Q: A lone histidine sits among the helical residues at this site on a DUF465 domain-containing protein from Undibacterium. The binder is a nanobody, numbered sequentially along its chain.

The target sequence is MDRIASMLPDLIQDLENFQRVLSELAIEEFELRKIESALEARSAHPANFPDLAKKRAQVSALKEAAAHLHSRLSGRIEQRQRDLFDQMPTFH

The starting nanobody is EVQLQASGGGLVQAGGSLRLSCAASGRISLASPMAWFRQAPGKEREFVTAIRWYDGRASYTDSVKGRFTISRDNAKNTVYLEMNSLKPEDTAVYYCATGPIASGGGVIRPEEYDYWGQGTQVTVSS

Predicted structure:
């Protein structure tokens, strides 16, 4: 009812935030992977990338944000399913 | 690239309230913090509060706890600072800042932030 209808804007916002986080993670993780591959192959030096620590922290934070939003979305969907089942007529 | 615009400052009597806004243009990282710093004349820039975009988790310096509230609107890329029970010692230029920071306690250090707004003046008269 009013509770269920009021939950839809929050769900839409979480979905939009999740999409934004995943899009950013894809870009940042690809860039970080290229840097780390070059370092592993010894074709570059860590001093060549003065923001490496920040980039690593950014990718880690994006993974954490993605996991958090995924958990919130799963919980909202499960709650909506429970609310709908609680409203169903009794089957005899 | 991110550009930040802080607004909402003004002159207010002690005990009064103000609401600051910081609007970001462009795509901000939801994994980066948005922070408010303030700088009184002749003083170093100091941390006030920060918020994590994706879940709204906030932290505050001790002197503003219970008086200031930070919030955000992800759809508008905007952060708000509600300032209540204002004191003359809150008088400062307030700056918003964002950007990726290194792990650890970097949220309170101004040198860790890559993007800064121009600031908005808050003056609290006694």
């Amino acid at each position: 009812m009013d509770r269920i209808a009021s939950m839809l804007p929050d769900l839409i916002q979480d979905l939009e935030n999740f999409q934004r986080v995943l899009s950013e993670l894809a870009i940042e993780e690809f860039e970080l992977r290229k840097i780390e591959s070059a370092l592993e192959a010894r074709s570059a030096h860590p001093a060549n990338f003065p923001d490496l620590a920040k980039k690593r922290a950014q990718v880690s934070a994006l993974k954490e944000a993605a996991a958090h939003l995924h958990s919130r979305l799963s919980g909202r969907i499960e709650q909506r399913q429970r609310d709908l089942f609680d409203q169903m007529p009794t089957f005899h | 690239e991110v550009q930040l615009q802080a607004s909402g400052g003004g002159l207010v009597q002690a005990g009064g309230s103000l609401r600051l806004s910081c609007a970001a243009s462009g795509r901000i990282s939801l994994a980066s913090p948005m922070a408010w710093f303030r700088q009184a004349p002749g003083k170093e820039r100091e941390f006030v509060t920060a918020i994590r975009w994706y879940d709204g988790r906030a932290s505050y310096t001790d002197s503003v706890k219970g008086r200031f509230t930070i919030s955000r609107d992800n759809a508008k890329n905007t952060v708000y600072l509600e300032m209540n029970s204002l004191k003359p010692e809150d008088t400062a230029v307030y700056y918003c800042a964002t950007g990726p920071i290194a792990s650890g306690g970097g949220v309170i250090r101004p040198e860790e932030y890559d993007y800064w707004g121009q600031g908005t003046q808050v003056t609290v008269s006694s």

How are its variants judged?

A: Structures and outcomes are computed rather than measured, with binding changes reflecting how a structure prediction model rates each interface. Every variant is compared with the parent, the best design so far.

Q: What do A102->F and S103->G do in CDR3?

A: The variant scores level with the parent. Neither original residue holds a lasting contact. F102 now lies against target K54, A57, Q58 and A61, while G103 stays free, but the added contact brings no net gain. The parent stays.

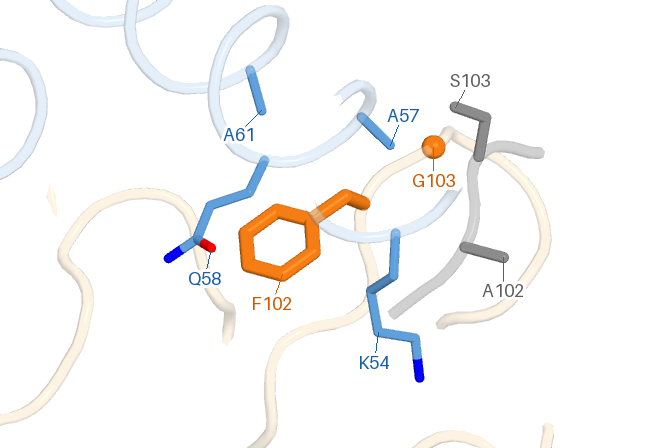
A102->F and S103->G near target K54, A57, Q58 and A61, with old side chains gray, new ones orange and target residues blue. In every panel, a dashed line is a polar contact in that particular model; the description keeps to bonds found in a majority of the models.

Q: What about S29->Q and S32->L in CDR1, with Y54->N in CDR2?

A: Binding is predicted to be far weaker. In the parent, S29 hydrogen-bonds to target E24 and Q58, S32 grazes Q58, and Y54 covers target A65, L69 and that histidine, H68. Asparagine probably covers this largely nonpolar patch poorly, but the variant has no reliable placement to inspect.

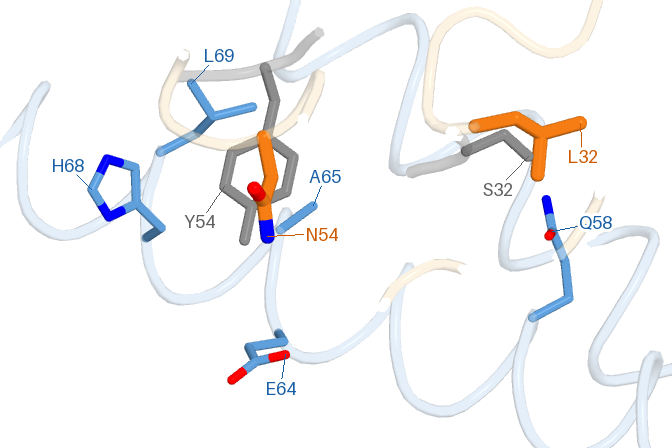
Y54->N and S32->L on the parent's pose, with target Q58, A65, H68 and L69.

Q: And S29->A and L30->I in CDR1, plus D114->S in CDR3?

A: These are expected to reduce affinity sharply, and the docking becomes uncertain. Alanine lacks the hydroxyl of S29, and serine cannot keep the salt bridge from D114 to target K54. Isoleucine also reshapes the side chain resting on target N17, R20 and V21. Any of these could contribute.

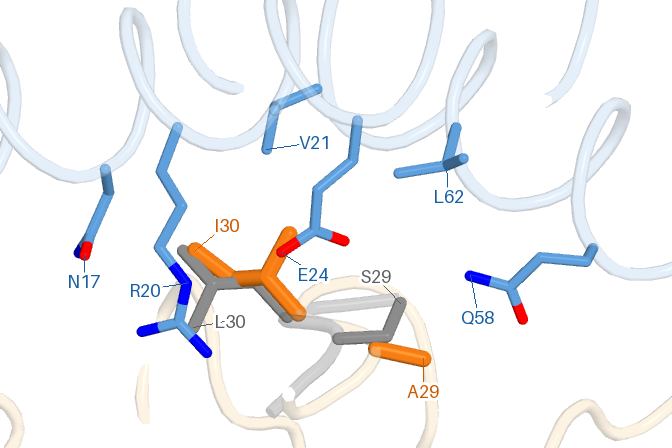
L30->I and S29->A beside target N17, R20, V21, E24 and Q58.

Q: How do L30->A, Y54->F and S103->T fare?

A: They score far below the parent, with no dependable pose. Alanine shortens the reach of L30 toward target V21, while phenylalanine keeps the ring of Y54 without its hydroxyl. S103 has no regular partner to lose. The combination cannot show whether that hydroxyl matters.

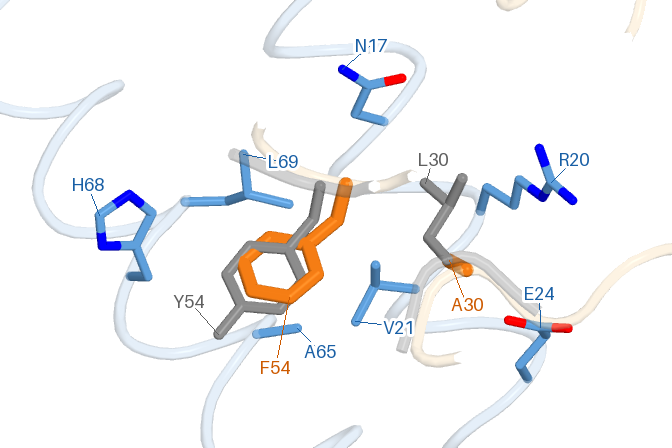
Y54->F and L30->A with target R20, V21, A65, H68 and L69.

Q: What happens with Y54->S, E112->M and D114->R?

A: The variant is predicted to bind much more weakly and cannot be placed with confidence. Serine removes the ring from target A65, H68 and L69. In CDR3, E112 brushes target K54 and D114 pairs with it, so removing both acids and adding arginine may turn attraction into repulsion.

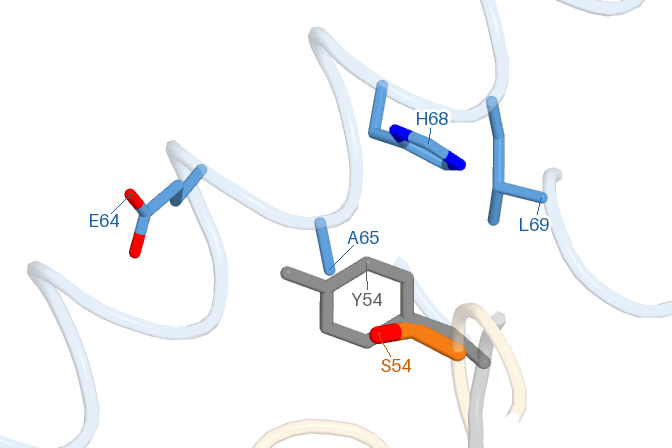
Y54->S on the parent's pose, near target A65, H68 and L69.

Q: And S29->D, Y54->T and S103->D?

A: A large reduction in affinity is expected. No trustworthy complex emerges, but aspartate would put a negative charge where S29 bonds to the target's acidic E24, and threonine is much smaller than Y54. The effect of D103 cannot be separated from these.

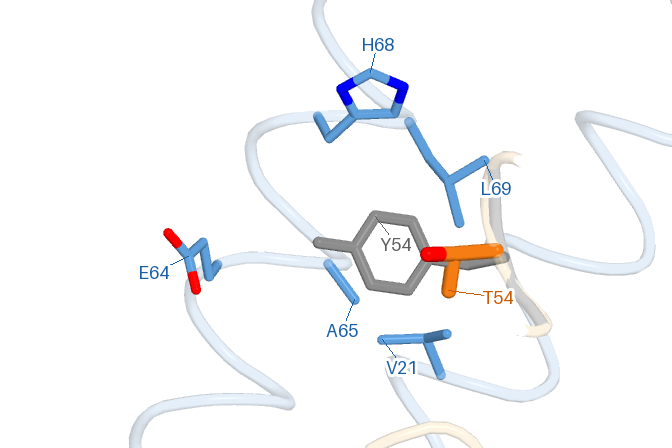
Y54->T on the parent's pose, near target V21, A65, H68 and L69.

Q: What comes of L30->K with S103->R?

A: This pair scores well below the parent, leaving the binding mode unresolved. L30 lies against target N17, R20 and V21, where lysine would bring positive charge next to an arginine and a nonpolar valine. That is a plausible cost, though R103 may share responsibility.

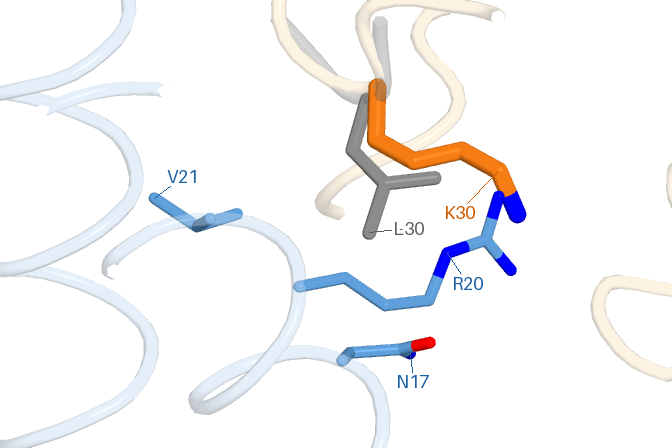
L30->K on the parent's pose, beside target N17, R20 and V21.

Q: What does S103->N do alone?

A: Expected affinity is essentially unchanged. Serine has no stable contact here and asparagine only skims target A57, consistent with a position at the edge of the interface. The parent is kept.

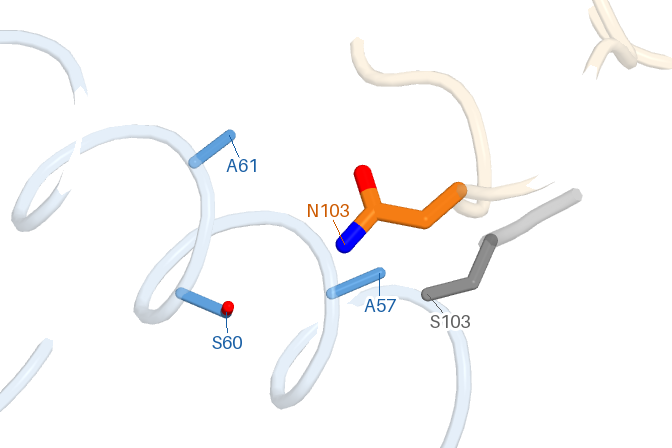
S103->N near target A57, S60 and A61.

Q: And A31->P in CDR1?

A: Much weaker binding is predicted, without a credible pose. A31 sits against target A61 and L62. Proline adds a ring, restricts the backbone and removes its amide hydrogen, so it may crowd that surface or distort the loop carrying S29 and L30.

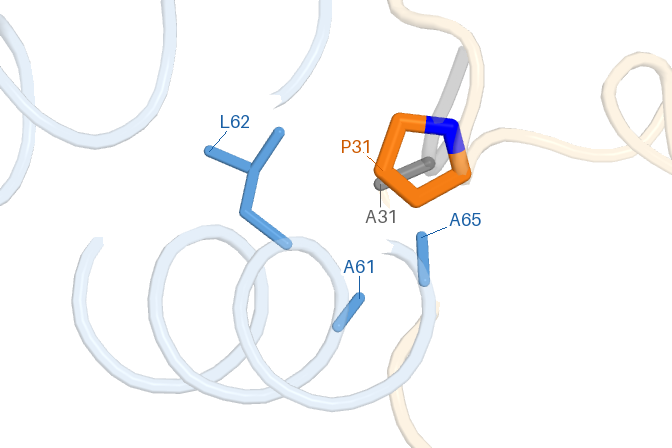
A31->P facing target A61, L62 and A65.

Q: How about I28->N in CDR1 with D114->Q?

A: The variant scores far below the parent, and its placement is unclear. I28 has only glancing contact with target R20 and E24, though it could help shape the loop. Glutamine gives up the charge that pairs D114 with target K54. Either loss may matter.

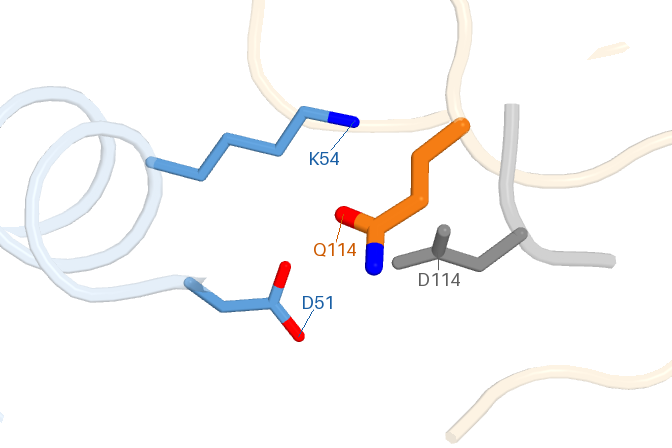
D114->Q near target D51 and K54.

Q: What follows from L30->G, P100->D and E112->D?

A: Together they are expected to reduce affinity greatly, and the model finds no convincing fit. Glycine strips away the leucine that meets target N17, R20 and V21. In CDR3, aspartate replaces a rigid proline resting on target Q58, and the acid near target K54 is shortened. Their shares are unknown.

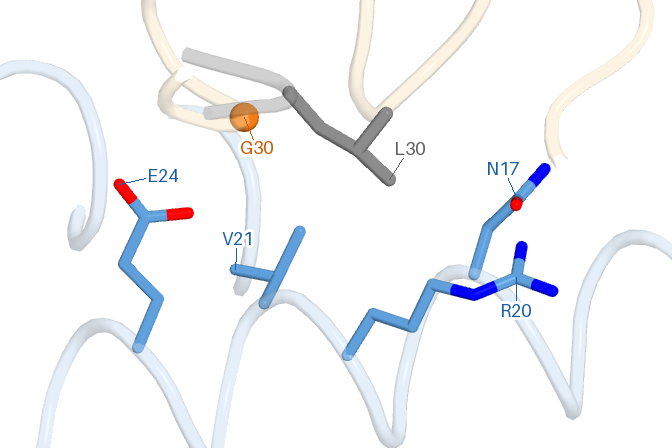
L30->G beside target N17, R20, V21 and E24.

Q: And A31->G with E112->K?

A: This variant is predicted to bind more tightly and becomes the parent. G31 touches target A61 and L62 more lightly than alanine does, and K112 loses the faint contact with target K54.

The pose also shifts. S29 settles against target Q58, Y54 reaches target V21, and binder R52 approaches target R72, another positive charge. Binder L30 and N74 lose their contacts with target N17, and binder D55 leaves target H68. Glycine may allow this reseating, but neither substitution is tested alone.

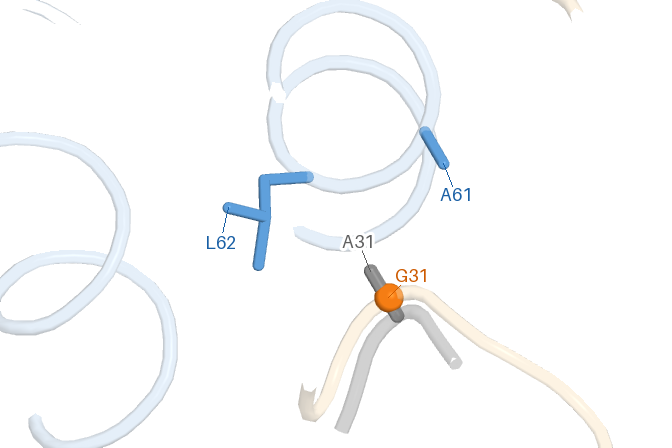
A31->G opposite target A61 and L62.

Q: What does P100->F do on this parent?

A: It scores far lower. P100 now rests on target A57 and Q58, and the phenylalanine variant has no well-defined pose. This version of the binder may not accommodate the larger ring or the freer backbone, but the contacts do not settle why.

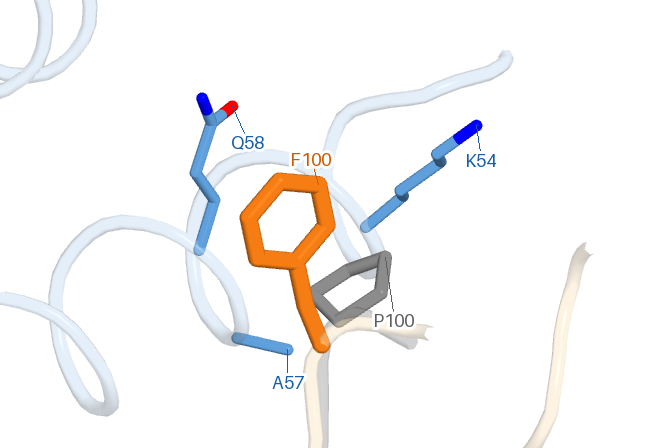
P100->F beside target K54, A57 and Q58.

Q: And S103->D by itself?

A: It is expected to enhance affinity and is carried forward. In the shifted parent, S103 hydrogen-bonds to target E64, whereas D103 has no persistent target contact. The contacts do not explain the gain.

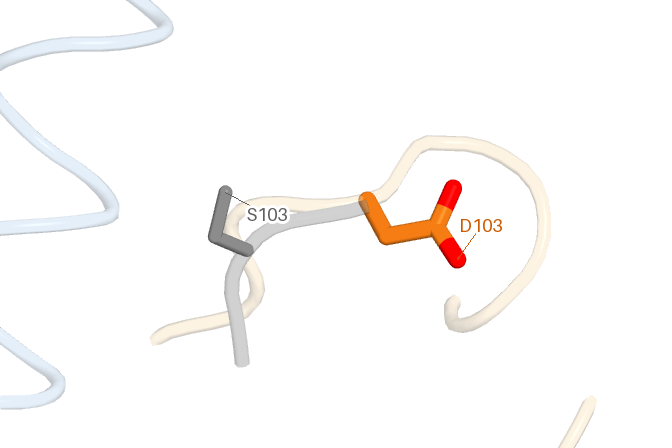
S103->D, with the old binder laid onto the new pose and no target residue close enough to draw.

Q: What about P33->A in CDR1, R52->L in CDR2 and P100->F together?

A: The variant scores above the parent and replaces it. Position 33 stays off the target. L52 makes no lasting contact either, but it removes a positive charge from beside target R72. F100 keeps the proline's contacts with target A57 and Q58 and extends to K54.

Elsewhere, S29 gains a hydrogen bond to target Q58, A102 meets target A65, and D103 nears the similarly charged target E64. Binder R27 loses a salt bridge to target E24, and Y54 loses its contact with target V21 and a hydrogen bond to H68.

Since P100->F alone scores far below its own parent, the ring apparently depends on context. A33, L52 or the inherited D103 could provide it.

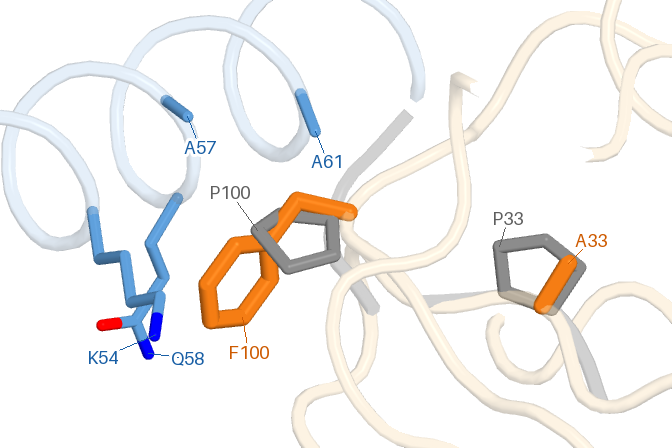
P100->F and P33->A with target K54, A57, Q58 and A61.

Q: How do L30->Y, Y54->E and F100->R compare?

A: Predicted binding is far weaker, with no reliable docking. L30 now fits against target R20 and V21, its backbone bonding to E24, and tyrosine may be too bulky there. Glutamate puts charge where Y54 covers target A65 and L69, while arginine puts it where F100 meets the positive target K54. Each is a possible mismatch.

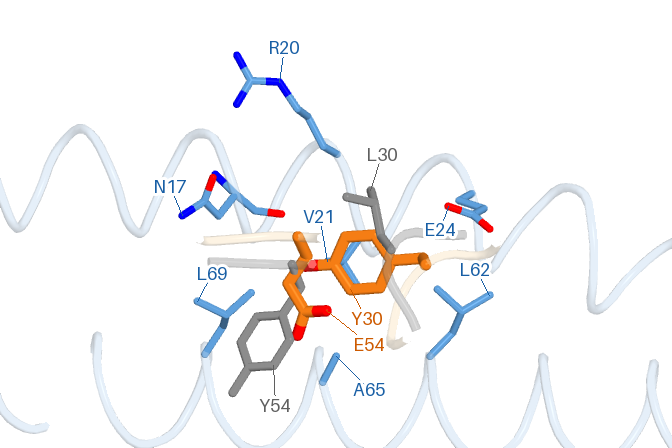
L30->Y and Y54->E on the parent's pose, with target R20, V21, E24, A65 and L69.

Q: And S29->V with L30->F?

A: A steep reduction in affinity is expected, and the pose is uncertain. Valine has no hydroxyl to offer target E24 and Q58. Phenylalanine remains hydrophobic but may fit target R20 and V21 less well than leucine.

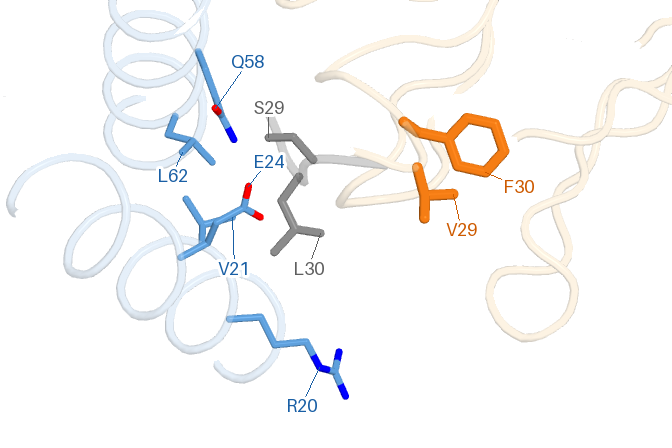
S29->V and L30->F on the parent's pose, with target R20, V21, E24 and Q58.

Q: What does Y54->I do alone?

A: It scores far below the parent and yields no secure placement. Y54 lies across target A65 and L69, and a branched aliphatic side chain does not stand in for it. Hydrophobicity alone seems insufficient, so the ring's shape, its hydroxyl or both may count.

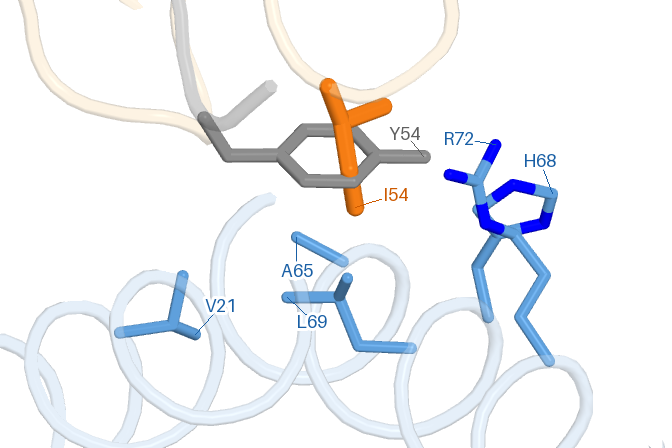
Y54->I near target V21, A65, H68, L69 and R72.

Q: And R57->Y in CDR2 with D103->N?

A: Predicted binding is about the same, so the parent stays. R57 leans on target R72 and lies near R76, all positively charged. Tyrosine removes that proximity along with the contact. N103 replaces the acid near target E64 with an amide that touches and hydrogen-bonds to it. R27 regains target E24, and Y54 regains target V21. The tidier charge pairing brings no net benefit.

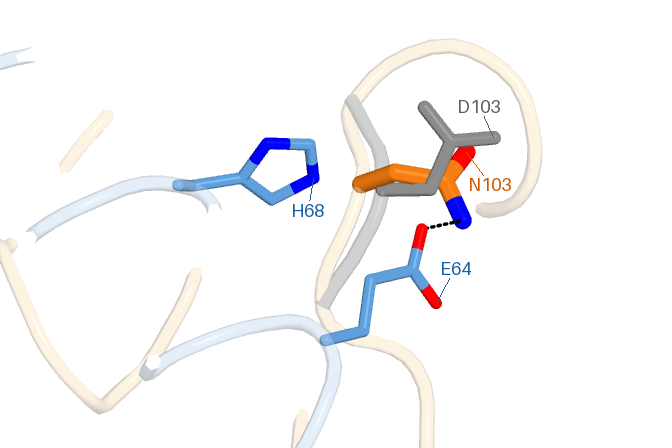
D103->N near target E64 and H68.

Q: Which design is best overall?

A: The one carrying A31->G, P33->A, R52->L, P100->F, S103->D and E112->K. It scores far above the start, with a confidently modelled interface.

Its sequence is EVQLQASGGGLVQAGGSLRLSCAASGRISLGSAMAWFRQAPGKEREFVTAILWYDGRASYTDSVKGRFTISRDNAKNTVYLEMNSLKPEDTAVYYCATGFIADGGGVIRPEKYDYWGQGTQVTVSS

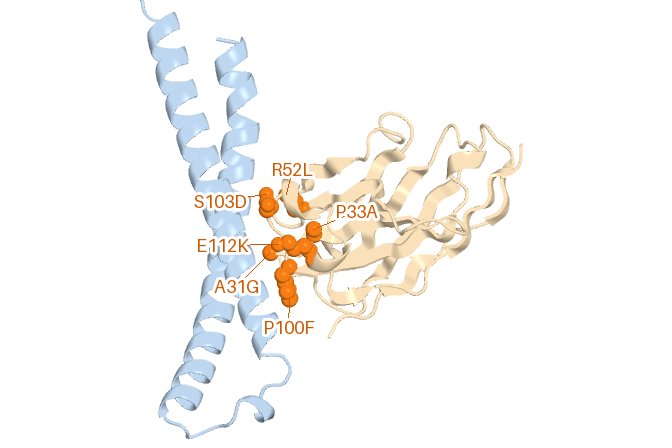
The final complex, with the target pale blue, the binder pale orange and side chains that differ from the start as orange spheres.

Q: What does this target want from a binder?

A: The predictions favor a small hydroxyl at binder position 29 for target E24 and Q58, leucine at 30 against target R20 and V21, and tyrosine at 54 over target A65 and L69. Every variant replacing one of these scores far lower, though only Y54 is changed alone. Glycine or alanine suits position 31, facing target A61 and L62.

In CDR3, phenylalanine at 100 can cover target K54, A57 and Q58, but is favored only alongside A33, L52 and D103. Aspartate is worth keeping at 114 near target K54, although it is never changed alone and ends with a simple contact rather than a salt bridge. Position 103 accepts several polar residues, with aspartate preferred to serine. Around target R72, the best design has a salt bridge from binder D55 and a neutral residue at 52, yet tolerates R57.

The predictions argue against proline at 31, isoleucine at 54 and, less directly, charged replacements at 29, 30, 54 or 100. They also caution against judging by contacts alone, since added contacts can leave predicted affinity unchanged and losing a hydrogen bond can accompany a gain.